Student: The target is a PPOX class probable F420-dependent enzyme from Lentzea.

Target sequence: MRDLIRMTPAEVETFLQGQKTLIVATIGRNGLPHLAPMWFAWVDGELVFCTDRKSQKILNLQRDPRCSVLAEAGETYDQLRGVHMEGVTEFTPDLGRVVDAVVERNFGEVGDDPEAREALRKAMSRRVAVIFRPTKIASWDHRKTMSGVNP

Starting minibinder: MSREKRRERIRKLIRDAARTGDGLSAEEVLEAARAYFGGDPELMREAKAMIKKRYGIDDDDLDDMDKRLDQ

Modelled complex:
């Protein structure tokens, strides 16, 4: 039963906090999905990412804001877990907050140095920032089968 | 900050930035290095050597990036 392995909202949040990247799928000009791994973060409780303004994924999102994302983990079937979301994107002018959030998640102690943080903000200043707003969430965690069904 | 501390931080910055996936591009890392270490030619030479190795690019690529960043 898929309900037995579904993550709660708190478990989805915890799982995503442990992931470095999301696979982001955007709709290409010919209708084929374009897939890219993306650093991501949260700003005001909303999932965000930023990337080069001229990238294919940004061109796709300017044309069609529909987007799917995926994070998954596990090497064997009993360890497989993941979150898939469908939704829409919105561009935000608040690039500075998005860059700070992404840097905090992806750089170690060097990202805590104010001088390094300012240098990274400058280097990432030509990116565009995107908010992803989920409309449907699917999740699974096969580790729950034994602990949730047969104590 | 001592040069040795700055050298250690440049190594960590480039390592973290050059992770696979959607890390920083070579040009973004070069810009960050210029902003963080641009007053020390020896540190900039080290940073450029690391960028070339990690991104698989050459001096012509770096020179083109420097030209873009100067404008």

Tutor: Every structure and binding effect here is computed, and none is measured.

Student: Is the binder's Asp22 to Ala variant a weaker or stronger partner for the target?

Tutor: Apparently neither, by prediction. Asp22, in the loop between the binder's first two helices, touches target Met38. Alanine also meets target Thr21, Pro37 and Trp39, but the wider contact brings no clear gain, so the starting sequence remains the working design.

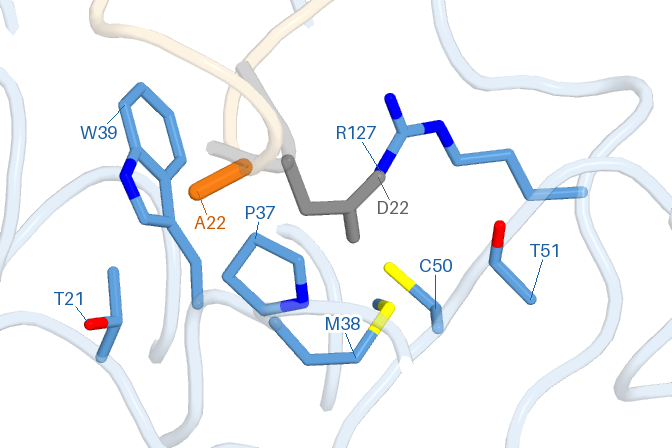
Asp22 to Ala near target Thr21, Pro37, Met38 and Trp39, with the old side chain gray, the new one orange and target residues blue. Only one of the repeated predictions is pictured each time, with dashes for its possible hydrogen bonds; the text follows the consensus of the predictions, so the two can differ.

Student: Should I expect Gly23 to Phe to leave binding intact, or change it?

Tutor: Expect a large change for the worse. The loop's backbone hydrogen bond to target Arg127 survives, and the ring reaches target Thr21 and Trp39. However, binder Asp16 and Ala17 lose target Phe107, and binder Asp22 loses target Met38. The bulk may push its neighbours out of place, so glycine stays.

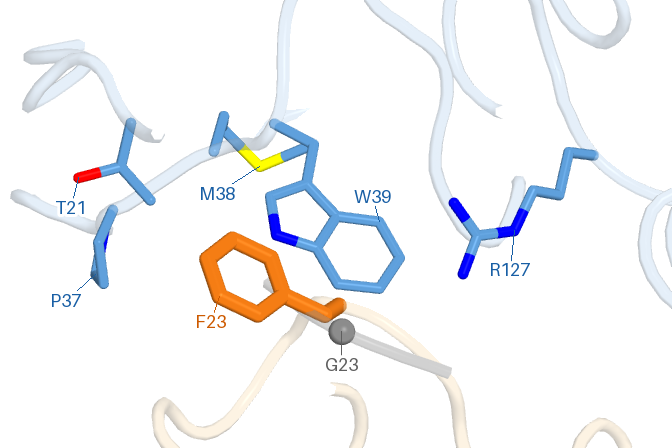
Gly23 to Phe, with target Thr21, Trp39 and Arg127.

Student: How is the favourability of binding affected by Asp16 to Asn together with Leu24 to Val?

Tutor: It drops sharply in the prediction. In the first helix, Asn16 still touches target Phe107 but lacks aspartate's hydrogen bond to the backbone of target Gly108. In the loop, the shorter Val24 keeps target Trp39 and Phe107 but no longer reaches Met124. Either loss could matter, and neither mutation is kept.

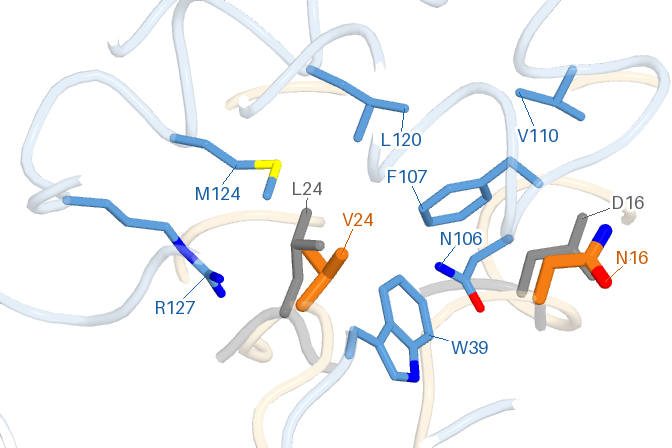
Asp16 to Asn and Leu24 to Val, with target Trp39, Phe107 and Met124.

Student: With Ala32 to Lys, would the binder hold the target more firmly?

Tutor: No, far less firmly, the prediction says. Ala32, in the second helix, rests against target Ala119. With lysine the complex cannot be placed reliably, so its contacts are unknown. A long, charged side chain plausibly has no room where two alanines meet.

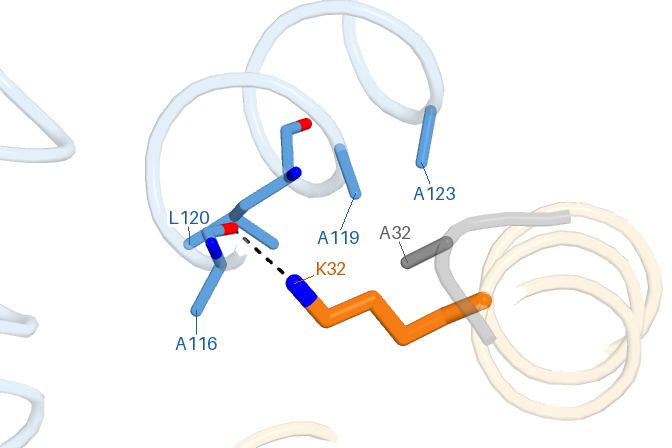
Ala32 to Lys, with target Ala116, Ala119, Leu120 and Ala123.

Student: Does Arg19 to Val make a weaker or stronger partner?

Tutor: Weaker, it appears from the model. Arg19, late in the first helix, sits near the like charge of target Lys20. Valine removes that pairing and touches target Trp39, both of which sound helpful, so the contacts don't explain the loss. Arginine stays.

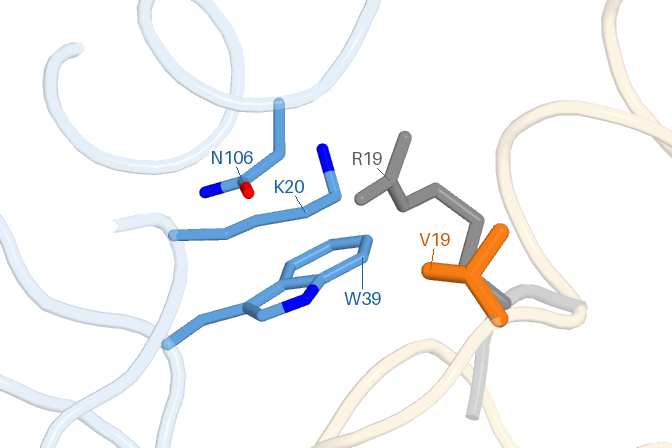
Arg19 to Val, with target Lys20, Trp39 and Asn106.

Student: Would Asp16 to Phe with Asp22 to Tyr leave binding intact?

Tutor: No, predicted binding becomes much worse. Asp16 normally meets target Phe107 and Gly108, and Asp22 meets target Met38. With both rings present, no dependable arrangement emerges. Crowding is possible at either site, and the pair is dropped.

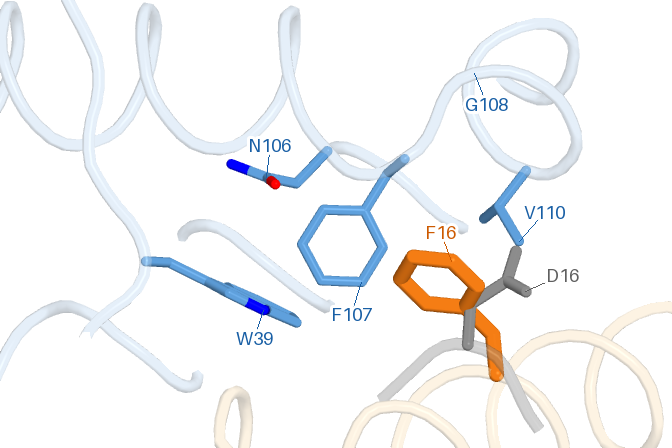
Asp16 to Phe, with target Trp39, Phe107 and Gly108.

Student: What does Arg9 to Met do to the favourability of binding?

Tutor: It goes up, as computed. Arg9, in the first helix, forms a salt bridge with target Asp113. Methionine gives that up but lies against target Glu109, Val110 and Asp113, while binder Lys5 gains a salt bridge to Glu109. A flexible, nonpolar chain may suit the surface around Val110 better. This becomes the working design.

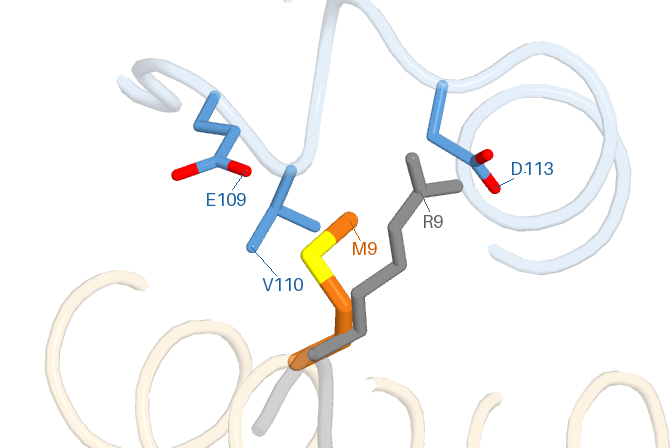
Arg9 to Met, with target Glu109, Val110 and Asp113.

Student: Would Leu13 to Ile give a firmer hold?

Tutor: No, a looser one is predicted. In the working design, Leu13 reaches from the first helix to target Val110 and Leu120. Isoleucine keeps only Val110, and binder Lys5 and Met9 lose target Glu109. Branching closer to the backbone probably fits this nonpolar patch less well, so leucine stays.

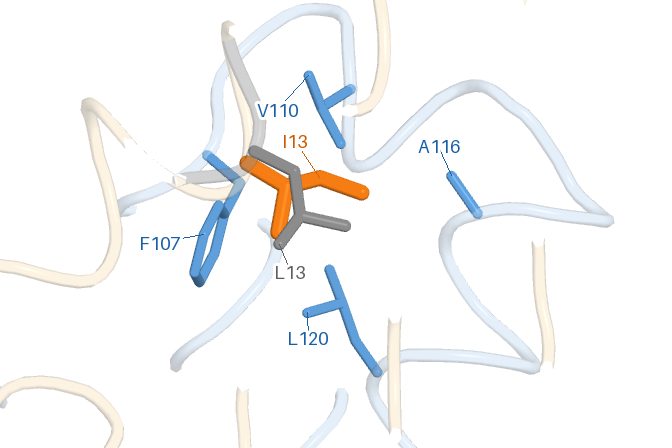
Leu13 to Ile, with target Phe107, Val110 and Leu120.

Student: Is a design with Leu24 to Phe and Glu31 to Gln weaker or stronger?

Tutor: Much weaker, by prediction. Phe24 retains leucine's contacts with target Trp39, Phe107 and Met124, and adds Leu120. In the second helix, Gln31 still touches target Lys122 and Ala123 but cannot keep glutamate's salt bridge to Arg126. The missing charge or the larger ring could be responsible, and both are discarded.

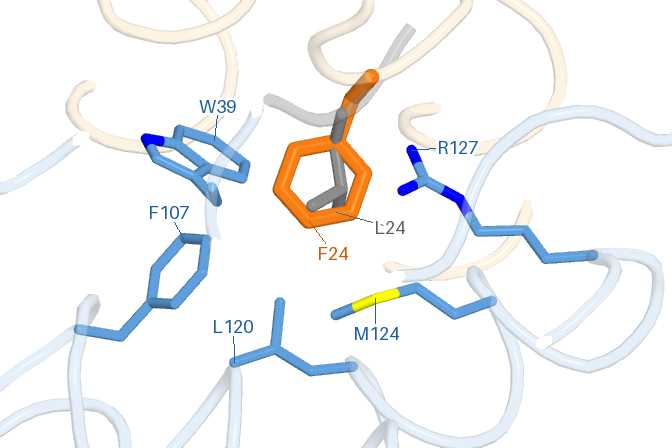
Leu24 to Phe, with target Trp39, Phe107, Leu120 and Met124.

Student: Should I expect Ala17 to Tyr plus Gly21 to Leu to change binding?

Tutor: Yes, expect it to be far worse. Ala17, in the first helix, sits against target Phe107, whereas tyrosine finds no lasting partner. Leu21 touches target Pro37, which the loop glycine only grazes. Binder Leu13 also loses target Val110, and binder Asp16 loses target Phe107, suggesting that added bulk unseats the helix. Neither is kept.

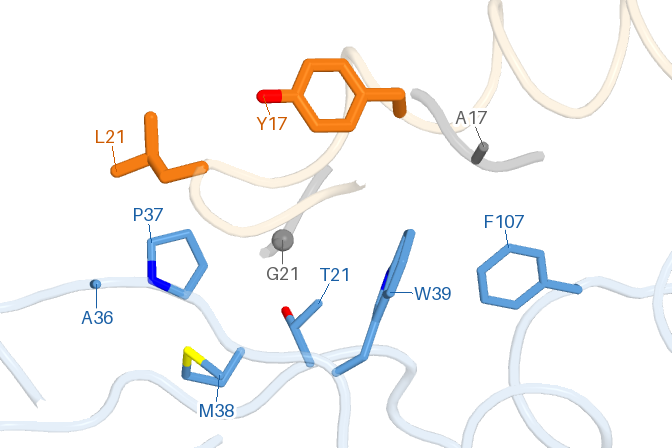
Ala17 to Tyr and Gly21 to Leu, with target Pro37, Trp39 and Phe107.

Student: How does favourability respond to Met1 to Lys combined with Asp22 to Ala?

Tutor: The computed favourability rises, and both mutations enter the working design. At the binder's tip, Met1 only brushes target Asp113, while lysine forms a salt bridge with it, although binder Tyr36 loses its hydrogen bond there. Ala22 trades aspartate's polar links in this design, to target Pro37, Thr51 and Lys57, for packing against Thr21, Pro37, Met38 and Trp39. Alanine alone made little difference earlier, which hints at the lysine, but the background has changed and lysine is not tested alone.

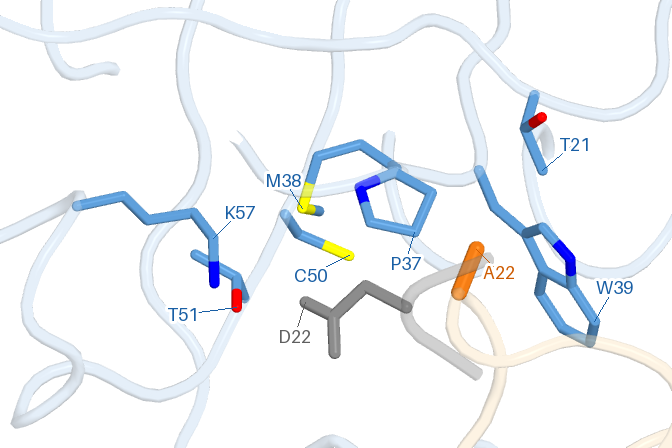
Asp22 to Ala, with target Thr21, Pro37, Met38, Trp39, Thr51 and Lys57.

Student: With Met9 to His and Ala35 to Glu, would the binder hold on more firmly?

Tutor: No, much less firmly in the model. His9 touches target Val110 and Asp113, as methionine does. In the second helix, Glu35 keeps alanine's contact with target Ala119 and adds a salt bridge to Lys122, which binder Glu31 stops touching. These contacts don't account for so large a drop, and the working design stands.

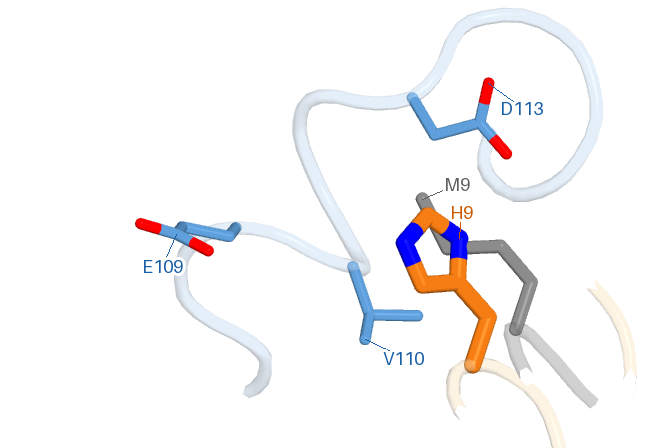
Met9 to His, with target Glu109, Val110 and Asp113.

Student: Do Ala17 to Trp and Gly23 to Val make a weaker or stronger partner?

Tutor: A far weaker one, the prediction suggests. Trp17 keeps target Phe107 and adds Leu120. Val23 keeps the backbone bond to target Arg127 and adds Pro37, Met38 and Trp39. Yet binder Asp16, Ala22 and Glu28 lose contact with target Phe107, Met38 and Ala123, respectively. As with earlier enlargements at these positions, new contacts seem to displace existing ones. Both small residues stay.

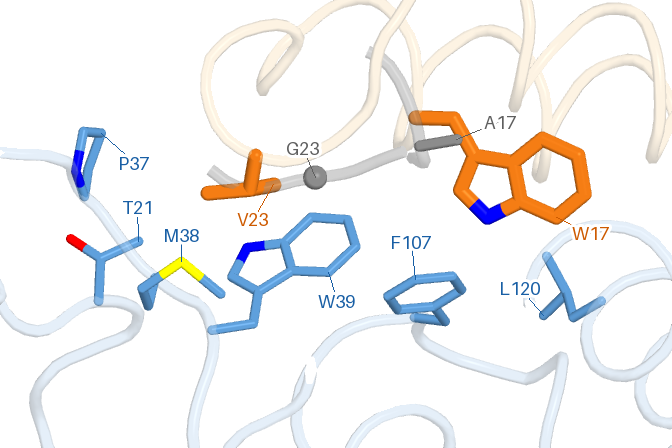
Ala17 to Trp and Gly23 to Val, with target Pro37, Met38, Trp39, Phe107 and Leu120.

Student: Does Glu28 to Tyr leave binding intact, or change it?

Tutor: It changes predicted binding greatly, for the worse. Glu28, in the second helix, lies against target Ala123 and forms a salt bridge with Arg127. The tyrosine design has no trustworthy placement. Losing the negative charge, adding a ring, or both could explain that, so glutamate stays.

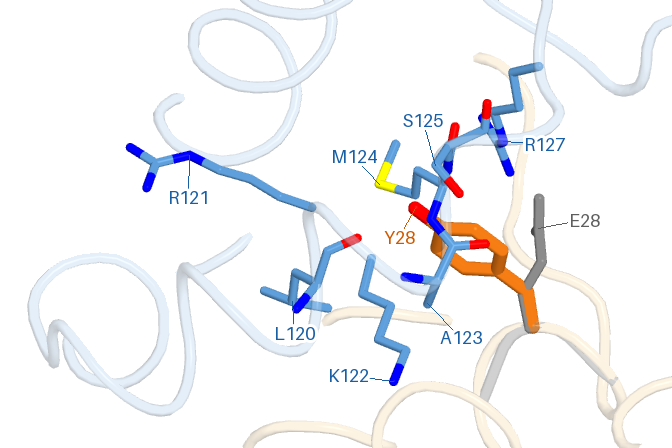
Glu28 to Tyr laid onto the earlier design's pose, with target Ala123, Met124 and Arg127.

Student: How is favourability affected by Leu13 to Phe with Gly21 to Arg?

Tutor: It falls steeply, as modelled. Phe13 keeps target Val110 and Leu120 and adds Phe107. Arg21 makes no stable contact, where glycine skims target Pro37, and binder Glu31 loses target Lys122. The contacts don't reveal which mutation does the harm, and neither is carried forward.

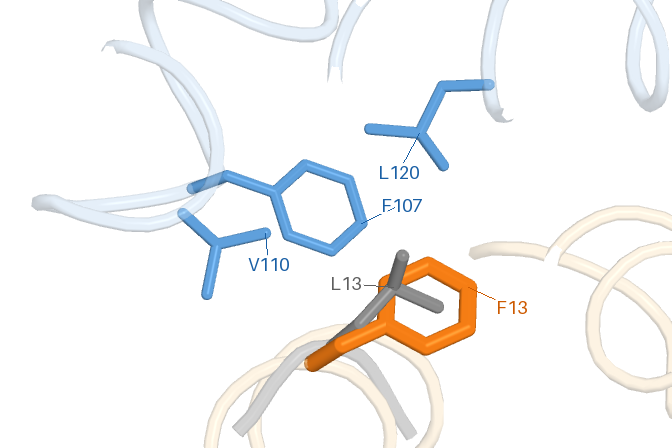
Leu13 to Phe, with target Phe107, Val110 and Leu120.

Student: Would Asp16 to Thr together with Gly21 to Pro give a firmer hold?

Tutor: Yes, a firmer one is predicted, making this the working design. Thr16 touches target Phe107 as aspartate does, and Pro21 still only skims target Pro37. Binder Lys12 gains target Val110, and target Trp39 now meets binder Thr20 in place of Leu24. Threonine's methyl group may suit the aromatic neighbour, and proline may stiffen the loop, but their effects cannot be separated.

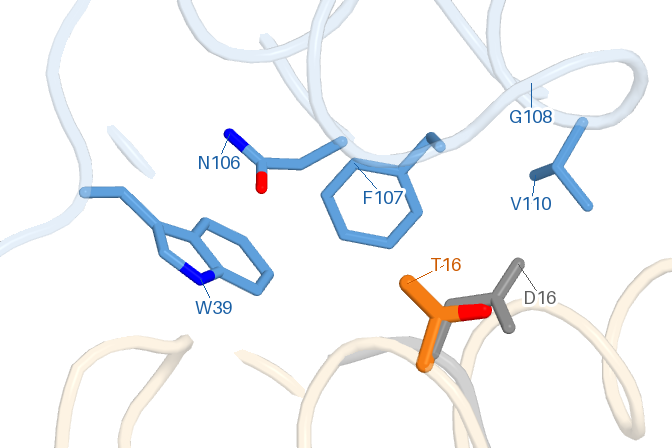
Asp16 to Thr, with target Trp39, Phe107 and Val110.

Student: Is the design with Leu13 to Tyr and Arg19 to Tyr weaker or stronger?

Tutor: Far weaker, it appears from the prediction. Tyr13 keeps target Leu120 and gains Phe107 but loses Val110. Tyr19 replaces the like-charge pairing with packing against target Lys20 and Trp39, while binder Thr20 loses Trp39. Both positions also fare worse with other replacements, so either could contribute. The pair is dropped.

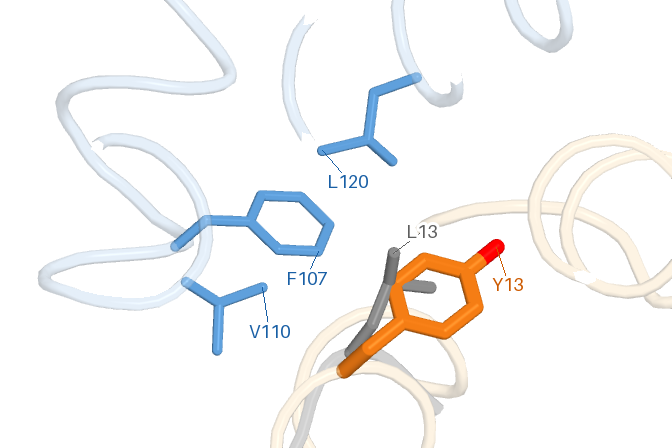
Leu13 to Tyr, with target Phe107, Val110 and Leu120.

Student: Which design is best overall?

Tutor: The one carrying Met1 to Lys, Arg9 to Met, Asp16 to Thr, Gly21 to Pro and Asp22 to Ala. It is predicted to bind far better than the start, with a confidently modelled interface.

Final sequence: KSREKRREMIRKLIRTAARTPAGLSAEEVLEAARAYFGGDPELMREAKAMIKKRYGIDDDDLDDMDKRLDQ

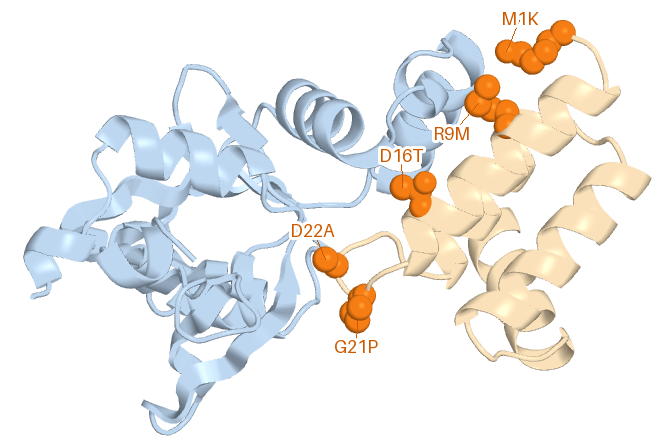
The final complex, with the target pale blue, the binder pale orange and side chains that differ from the start as orange spheres.

Student: What does this target want from a binder?

Tutor: The predictions favor modestly sized, mostly nonpolar side chains against target Phe107, Val110, Leu120 and Met124. The binder supplies Met9, Leu13, Thr16, Ala17 and Leu24, with single mutations supporting methionine at 9 and leucine at 13. They also favor a compact loop, with binder Ala22 against target Pro37 through Trp39 and Gly23 bonding through its backbone to target Arg127. Small binder residues, Ala32 and Ala35, face target Ala119.

Around this, the favored design pairs opposite charges. Binder Glu28 and Glu31 meet target Arg127 and Arg126, while binder Lys1, Arg6 and Lys12 meet the acidic stretch of target Glu109, Asp113 and Glu115.

The main thing to avoid is added bulk, especially at binder positions 23 and 32, and probably 17. Every design that introduces an aromatic ring is predicted to bind much worse, though most carry a second mutation. Keep the glutamates at 28 and 31, and don't assume that an extra contact or the removal of a like charge, as at binder Arg19, will help.